Designing a nanobody against a helix-turn-helix domain

The target is a helix-turn-helix domain from uncultured Ruminococcus sp.

Target sequence: MSENDFIDRLAELRYLREVSSRRMSLSLGHEPDYIYSIEYGNYLPTMKEFFEICDYLDVTPMEFFDYHDIFAQEHNELMKEHTKTKLENTEIVNSLNELKNAITDIKKEINHYKATELQEM

Starting nanobody, numbered sequentially along the chain: QVQLVESGGGLVQAGGSLRLSCTASGYSSGFRVMAWYRQAPGKERELVAAIFPSGRTSYADSVKGRFTISRDNTKNTVSLQMDSLKPEDTAVYYCNAHLESREDFEPIDFWGQGTQVTVSS

Structure prediction before any mutation:
């Protein structure tokens, strides 16, 4: 295992968490370029920093170094979930618009009824 | 500005082979992930294969053992060798390159225009 293998695994896990190098750096309490510096080979984290990275990524150190080909599979499953969520959000927005239109129609009916009652008085 | 230029698509008989190539041109270096995606009519775009700077690769289960991704970091070129092609491999194939910006440490993704691969039975 090499430094490049560590760097590639870090980028892989971060990519699956859909977090930018900036956001991950700040979440770990570091300058915005911290993760970038690691991934571009300008800085190697200490063991303490490594354990904090593992905690952030929700993996044990053993899982971090568990090299097997699941990246493309997990990415594709994540993209399917994003599509499902977009569809659900669109349906919610459409339902809200329909409800707004129904409320508007009801308000018009009420105002019409009120105007008719006043004239009969 | 960075442009991804794809080549190698076309029409091929089932069981045949094709090799796709993609070169990044313009200003850029430091791509972390280079990848091939595909999208068939009426289907979601899926990640077919990805490669990291160290040479580590990942493949969708549907193409493992048939497709091989390779990368030349000095030329920013990524290739996809597609063997034992099947009609279900018919799709538009897109080159993708991903980096983290050195300016703001946010992700930047570049996409090619797509190249048609058609596998006849």
């Amino acid at each position: 295992m090499s430094e490049n293998d560590f760097i590639d695994r870090l980028a892989e896990l971060r990519y699956l968490r859909e977090v930018s190098s900036r956001r991950m750096s700040l979440s770990l309490g570091h300058e915005p370029d911290y993760i970038y510096s690691i991934e571009y080979g300008n800085y190697l984290p200490t063991m303490k920093e490594f354990f904090e990275i593992c905690d952030y990524l929700d993996v044990t150190p053993m899982e971090f170094f568990d090299y097997h080909d699941i990246f493309a599979q997990e990415h594709n499953e994540l993209m399917k979930e994003h599509t499902k969520t977009k569809l659900e959000n669109t349906e919610i927005v459409n339902s809200l618009n329909e409800l707004k239109n129904a409320i508007t129609d009801i308000k018009k009916e009420i105002n019409h009824y009120k105007a008719t009652e006043l004239q009969e008085m | 500005q960075v442009q991804l230029v794809e080549s190698g698509g076309g029409l091929v008989q089932a069981g045949g082979s094709l090799r796709l190539s993609c070169t990044a041109s313009g200003y850029s270096s430091g791509f972390r992930v280079m990848a091939w995606y595909r999208q068939a009519p009426g289907k979601e775009r899926e990640l077919v294969a990805a490669i990291f700077p160290s040479g580590r690769t990942s493949y969708a289960d549907s193409v493992k053992g048939r497709f091989t991704i390779s990368r030349d970091n000095t030329k920013n070129t990524v290739s996809l060798q597609m063997d034992s092609l099947k009609p279900e491999d018919t799709a538009v194939y897109y080159c993708n390159a991903h980096l983290e910006s050195r300016e703001d440490f946010e992700p930047i993704d570049f996409w090619g225009q797509g190249t048609q691969v058609t596998v006849s039975s």

All structures and binding outcomes here are computed predictions, not measurements.

1. Q: Binder V33, in CDR1, has no stable target contact. Is predicted binding lower or higher after replacing V with I at position 33? A: Higher. I33 rests against target Y15, so one extra carbon probably brings the side chain within reach of the ring. This replacement is kept.

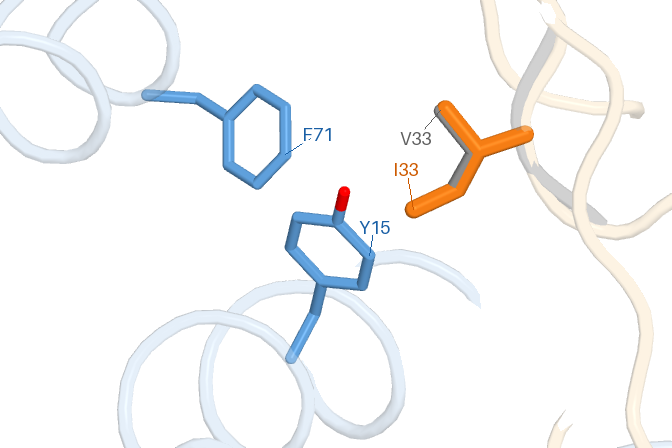
V to I at position 33 near target Y15 and F71, with the old side chain gray, the new orange and target residues blue. The close-ups each come from a single predicted structure, whose polar contacts are dashed; the discussion ignores those that don't recur across predictions.

2. Q: This variant has I to V at position 33, F to Y at 52 and F to K at 105. Binder I33 touches target Y15; F52 touches target D8, E12 and F71; F105 lies against target R22, P32, D33 and Y36. Does predicted binding improve on the best design so far? A: No, it declines sharply. The binder shifts, and although its Y52 hydrogen-bonds to target E12, its K105 finds no lasting partner. Losing that ring's broad contact may contribute.

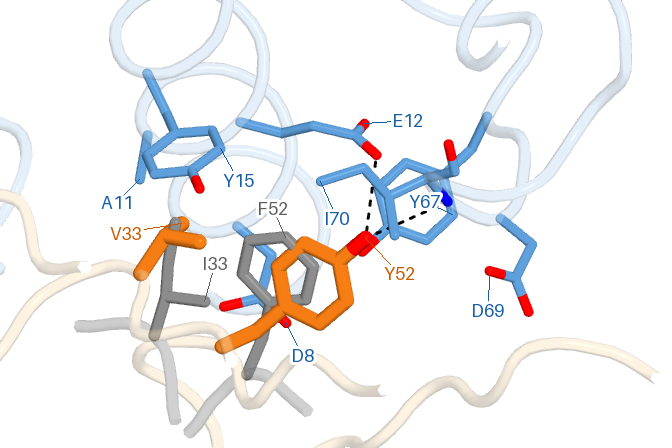
F to Y at position 52 and I to V at 33, near target D8, A11, E12, Y15 and I70.

3. Q: Binder G30 bonds through its backbone to target Y40, R32 pairs with target D8, and S58 hydrogen-bonds to target D69, F71 and A72. Do G to S at position 30, R to P at 32 and S to N at 58 reduce predicted binding? A: Yes, they reduce it. The binder moves, both new CDR1 residues disengage, and N58 meets target L16 instead. Lost polar contacts in two loops are a plausible cause.

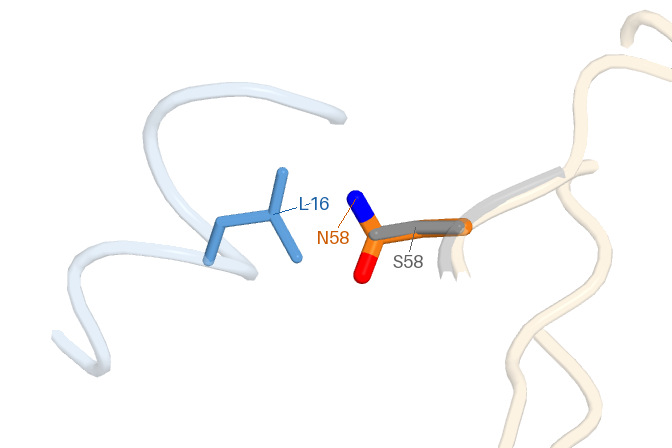
S to N at position 58 near target L16, with the old binder overlaid on the new pose.

4. Q: Binder R32 pairs with target D8, S58 bonds to target D69, and D104 grazes target R22. Is predicted binding lower or higher after R to F at position 32, S to D at 58 and D to E at 104? A: Much lower. In a shifted pose, E104's backbone bonds to target S20, but F32 has no steady partner and D58 sits near target D69. The missing salt bridge and repulsion between acids may both matter.

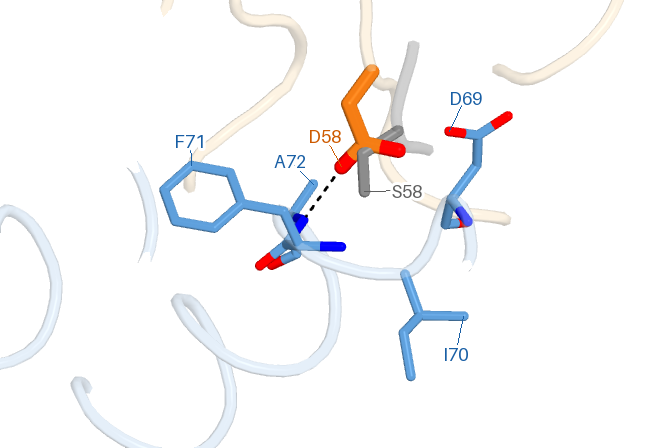
S to D at position 58, beside target D69, I70, F71 and A72.

5. Q: Binder R56, in CDR2, forms a salt bridge with target E12 and bonds to the backbone of target D8. Does R to S at position 56 improve predicted binding over the best design so far? A: No, it declines steeply. S56 only brushes target D8. A short, neutral side chain apparently cannot stand in for arginine on this acidic helix.

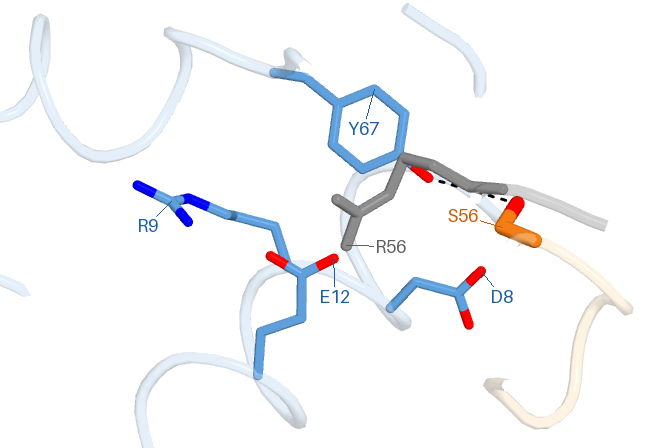
R to S at position 56, with target D8, R9, E12 and Y67.

6. Q: In the binder's CDR3, H98 touches target Y15, R102 touches target Y36, and D104 grazes target R22. Do H to Y at position 98, R to P at 102 and D to T at 104 reduce predicted binding? A: No, they increase it. Y98 keeps the ring contact and adds a hydrogen bond to target R14, while P102 and T104 retain their predecessors' contacts. Binder I33 also reaches target F71. The new bond or a proline-stiffened loop could help, but no replacement is tested alone. All three are carried forward with I33.

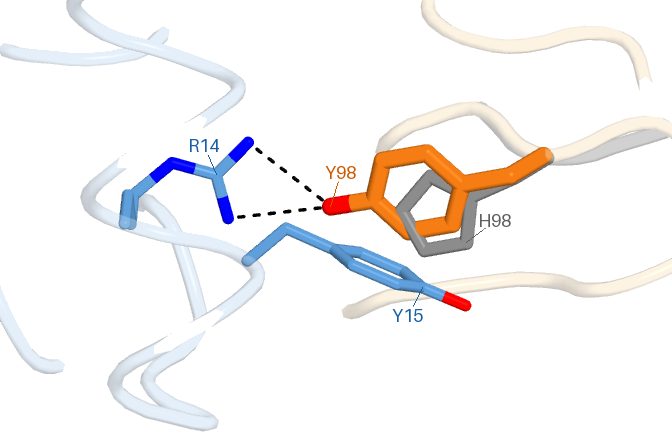
H to Y at position 98, beside target R14 and Y15.

7. Q: Binder P107 rests on target S20. Is predicted binding lower or higher after P to D at position 107? A: Lower. D107 gains a salt bridge to target R14 and a bond to the backbone of target S21, but binder E100 loses its own bond to that backbone and approaches target E39. The new acid may compete with one already serving this site.

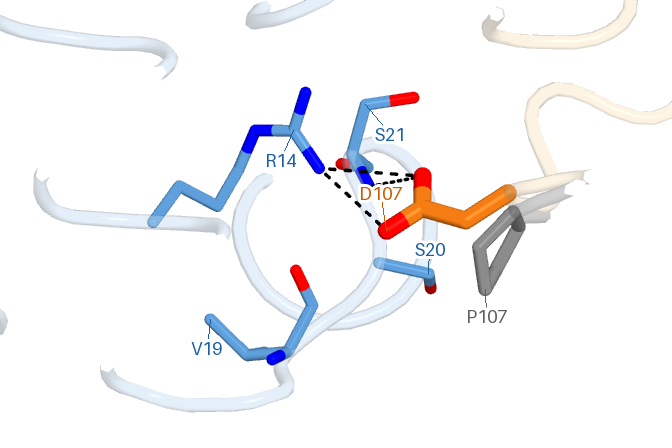
P to D at position 107, with target R14, V19, S20 and S21.

8. Q: Binder F105 lies against target R22, P32, D33 and Y36, and its backbone bonds to target S21 and R22. Compared with the best design so far, does F to Y at position 105 improve predicted binding? A: No, it is on a par. Y105 makes the same contacts, suggesting that the ring matters and the hydroxyl adds little. F105 stays.

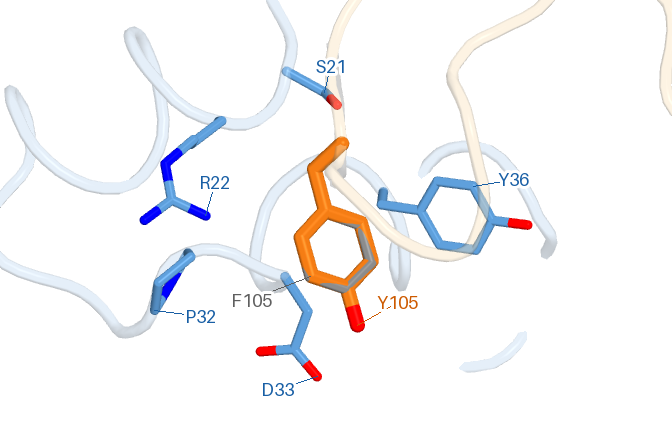
F to Y at position 105, among target S21, R22, P32, D33 and Y36.

9. Q: With the revised CDR3 in place, binder R56 still pairs with target E12. Does R to S at position 56 reduce predicted binding in this setting? A: Yes, it reduces it. S56 now touches and hydrogen-bonds to target D8, but this seems too little to repay the lost salt bridge.

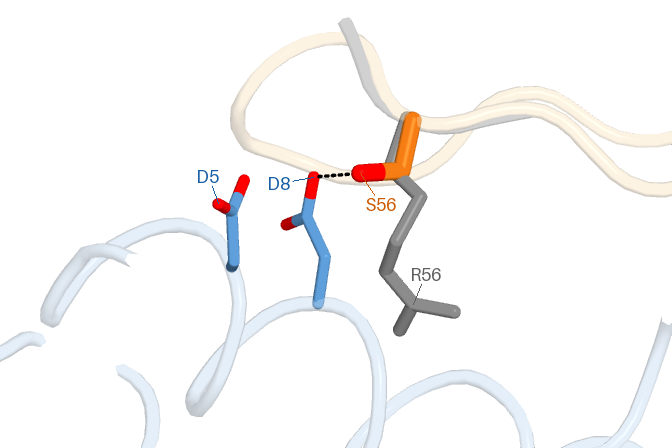
R to S at position 56 near target D5 and D8, with the old binder overlaid on the new pose.

10. Q: Binder F52 and S58 both touch target F71, S58 bonds to target D69 and A72, and F105 lies by target P32 and Y36. Is predicted binding lower or higher after F to L at position 52, S to I at 58 and F to Y at 105? A: Far lower. L52 touches only target D8, I58 lacks the hydrogen bonds, and Y105 moves toward target R23 and L26. Binder R56 also loses its salt bridge. Since Y105 alone is neutral, the CDR2 replacements are the likelier cause.

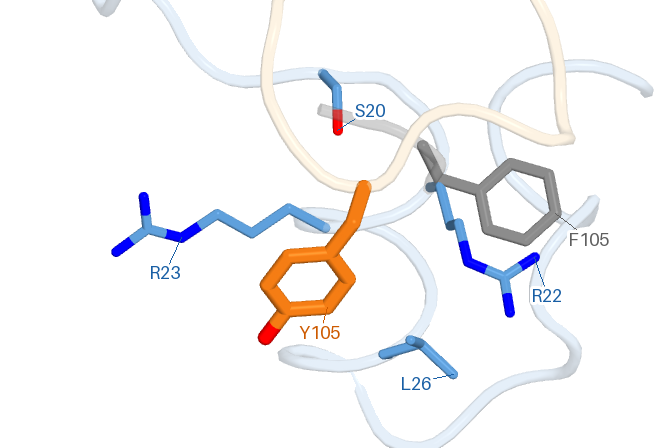
F to Y at position 105 near target S20, R22, R23 and L26, with the old binder overlaid on the new pose.

11. Q: Binder R56 pairs with target E12, L99 grazes target Y40, and E106 bonds to target S20 and touches target R22. Do R to K at position 56, L to G at 99 and E to G at 106 improve predicted binding over the best design so far? A: No, it declines greatly. The pose changes, K56 misses target E12 despite its positive charge, and the glycines make little or no contact. They may also leave CDR3 too flexible.

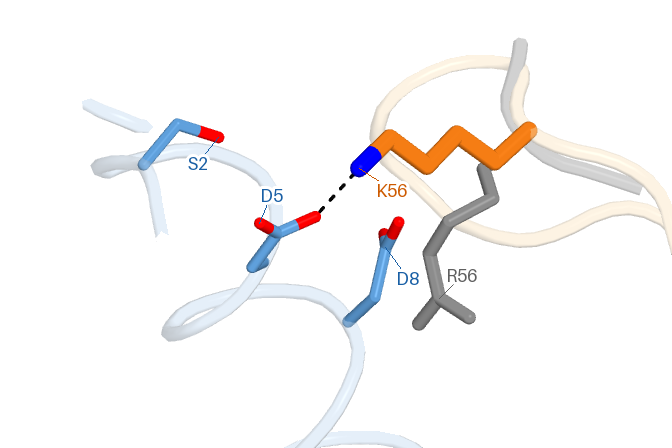
R to K at position 56 near target S2, D5 and D8, with the old binder overlaid on the new pose.

12. Q: Binder F52 touches target D8, E12 and F71, T57 grazes target D69, and Y98 engages target R14 and Y15. Do F to R at position 52, T to N at 57 and Y to M at 98 reduce predicted binding? A: Yes, severely. R52 gains salt bridges to target E12 and D69, but the binder shifts and N57 has no stable contact. M98 loses both the bond to target R14 and the contact with target Y15. The new charge pairs apparently cannot offset the disruption.

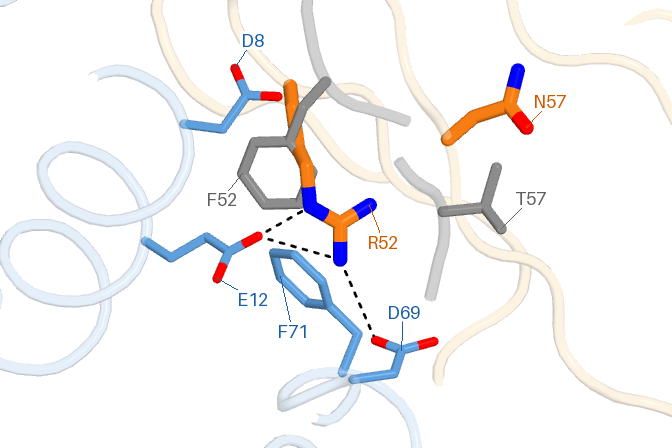
F to R at position 52 and T to N at 57, with target D8, E12, D69 and F71.

13. Q: Binder F52 and S58 touch target F71, while E100 pairs with target R14 and hydrogen-bonds to target S21. Is predicted binding lower or higher after F to L at position 52, S to I at 58 and E to T at 100? A: Much lower. The binder repositions, L52 and I58 both leave target F71, and T100 offers target R14 a hydrogen bond in place of a salt bridge. The same CDR2 pair appears in variant 10, so T100's share of the loss is unclear.

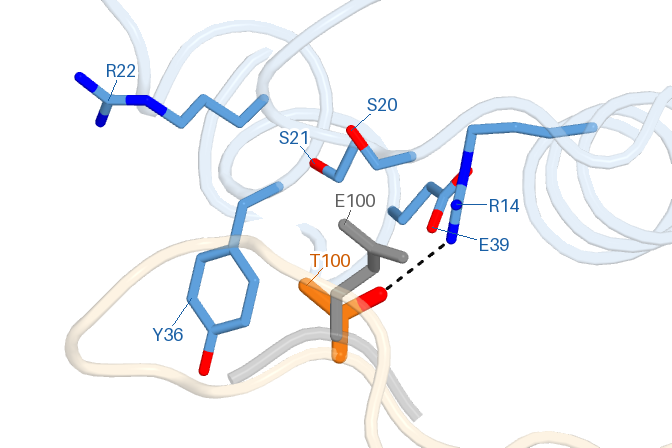
E to T at position 100, near target R14, S21 and Y36.

14. Q: Binder E106 hydrogen-bonds to target S20 and lies against target R22. Does E to D at position 106 improve predicted binding over the best design so far? A: No, it declines. D106 forms a salt bridge with target R22 but loses the bond to target S20. With charge unchanged, glutamate's longer reach probably makes the difference.

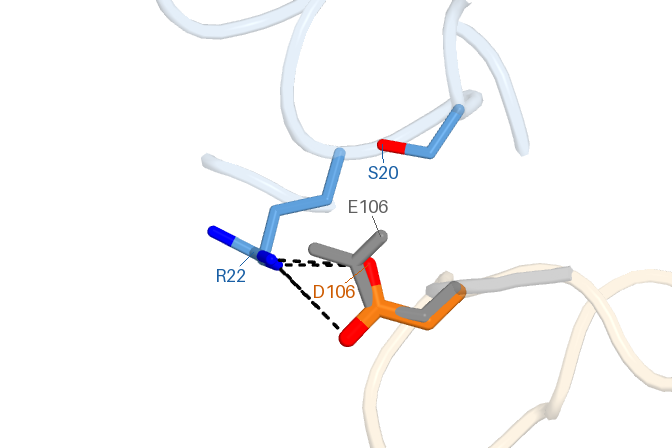
E to D at position 106, beside target S20 and R22.

15. Q: Binder G30, S54 and E106 hydrogen-bond to target Y40, D8 and S20, respectively. Do G to Q at position 30, S to D at 54 and E to V at 106 reduce predicted binding? A: Yes, drastically. No reliable bound arrangement emerges, so contacts cannot explain the result. Repulsion between binder D54 and target D8 is only a possibility.

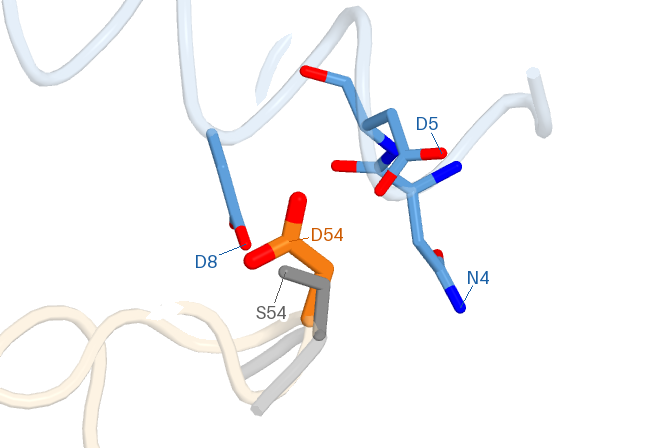
S to D at position 54 near target N4, D5 and D8, with the variant overlaid on the earlier design's pose.

16. Q: Binder Y59 bonds through its backbone to target D69, T104 grazes target R22, and E106 bonds to target S20. Is predicted binding lower or higher after Y to I at position 59, T to Q at 104 and E to Q at 106? A: Far lower. Q104's backbone bonds to target S20, but I59 and Q106 only skim the target. Binder G30 and S54 also lose backbone bonds, suggesting that the fit loosens across several loops.

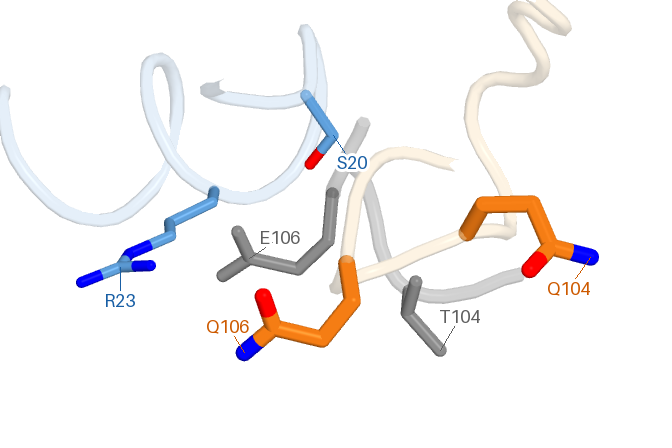
E to Q at position 106 and T to Q at 104 near target S20 and R23, with the old binder overlaid on the new pose.

The best design overall is variant 6, carrying V to I at position 33, H to Y at 98, R to P at 102 and D to T at 104. It is predicted to bind far better than the starting nanobody, and its interface is modelled with confidence.

Final sequence: QVQLVESGGGLVQAGGSLRLSCTASGYSSGFRIMAWYRQAPGKERELVAAIFPSGRTSYADSVKGRFTISRDNTKNTVSLQMDSLKPEDTAVYYCNAYLESPETFEPIDFWGQGTQVTVSS

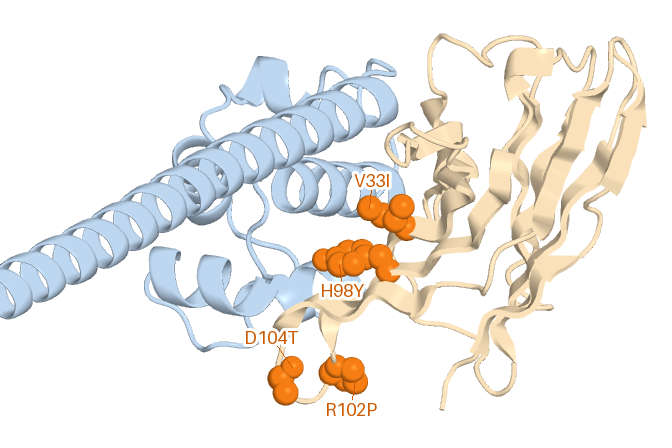
The final complex, with the target pale blue, the binder pale orange and side chains that differ from the start as orange spheres.

What does this target want from a binder? Around target Y15 and F71, the predictions favor nonpolar side chains large enough to make contact, such as binder I33 and F52. Beside the target's acidic D8, E12 and D69, they favor arginine at binder position 56 and small hydrogen-bonding serines at 54 and 58. Support for F52 and the serines comes only from combined replacements. Binder framework residues Y37, E44 and L47 also meet the target helix from F71 to T83, but are never varied.

In the binder's CDR3, the predictions favor Y98, P102 and T104 as a set, with E100 retained opposite target R14. They also favor an aromatic ring, F or Y, at 105, glutamate at 106 to reach target S20, and proline at 107.

They argue against serine at binder position 56 and aspartate at 106 or 107, and, less certainly, against acids facing target D8 or D69. A new salt bridge is not enough by itself: several variants gain one while giving up existing contacts, and are predicted to bind worse.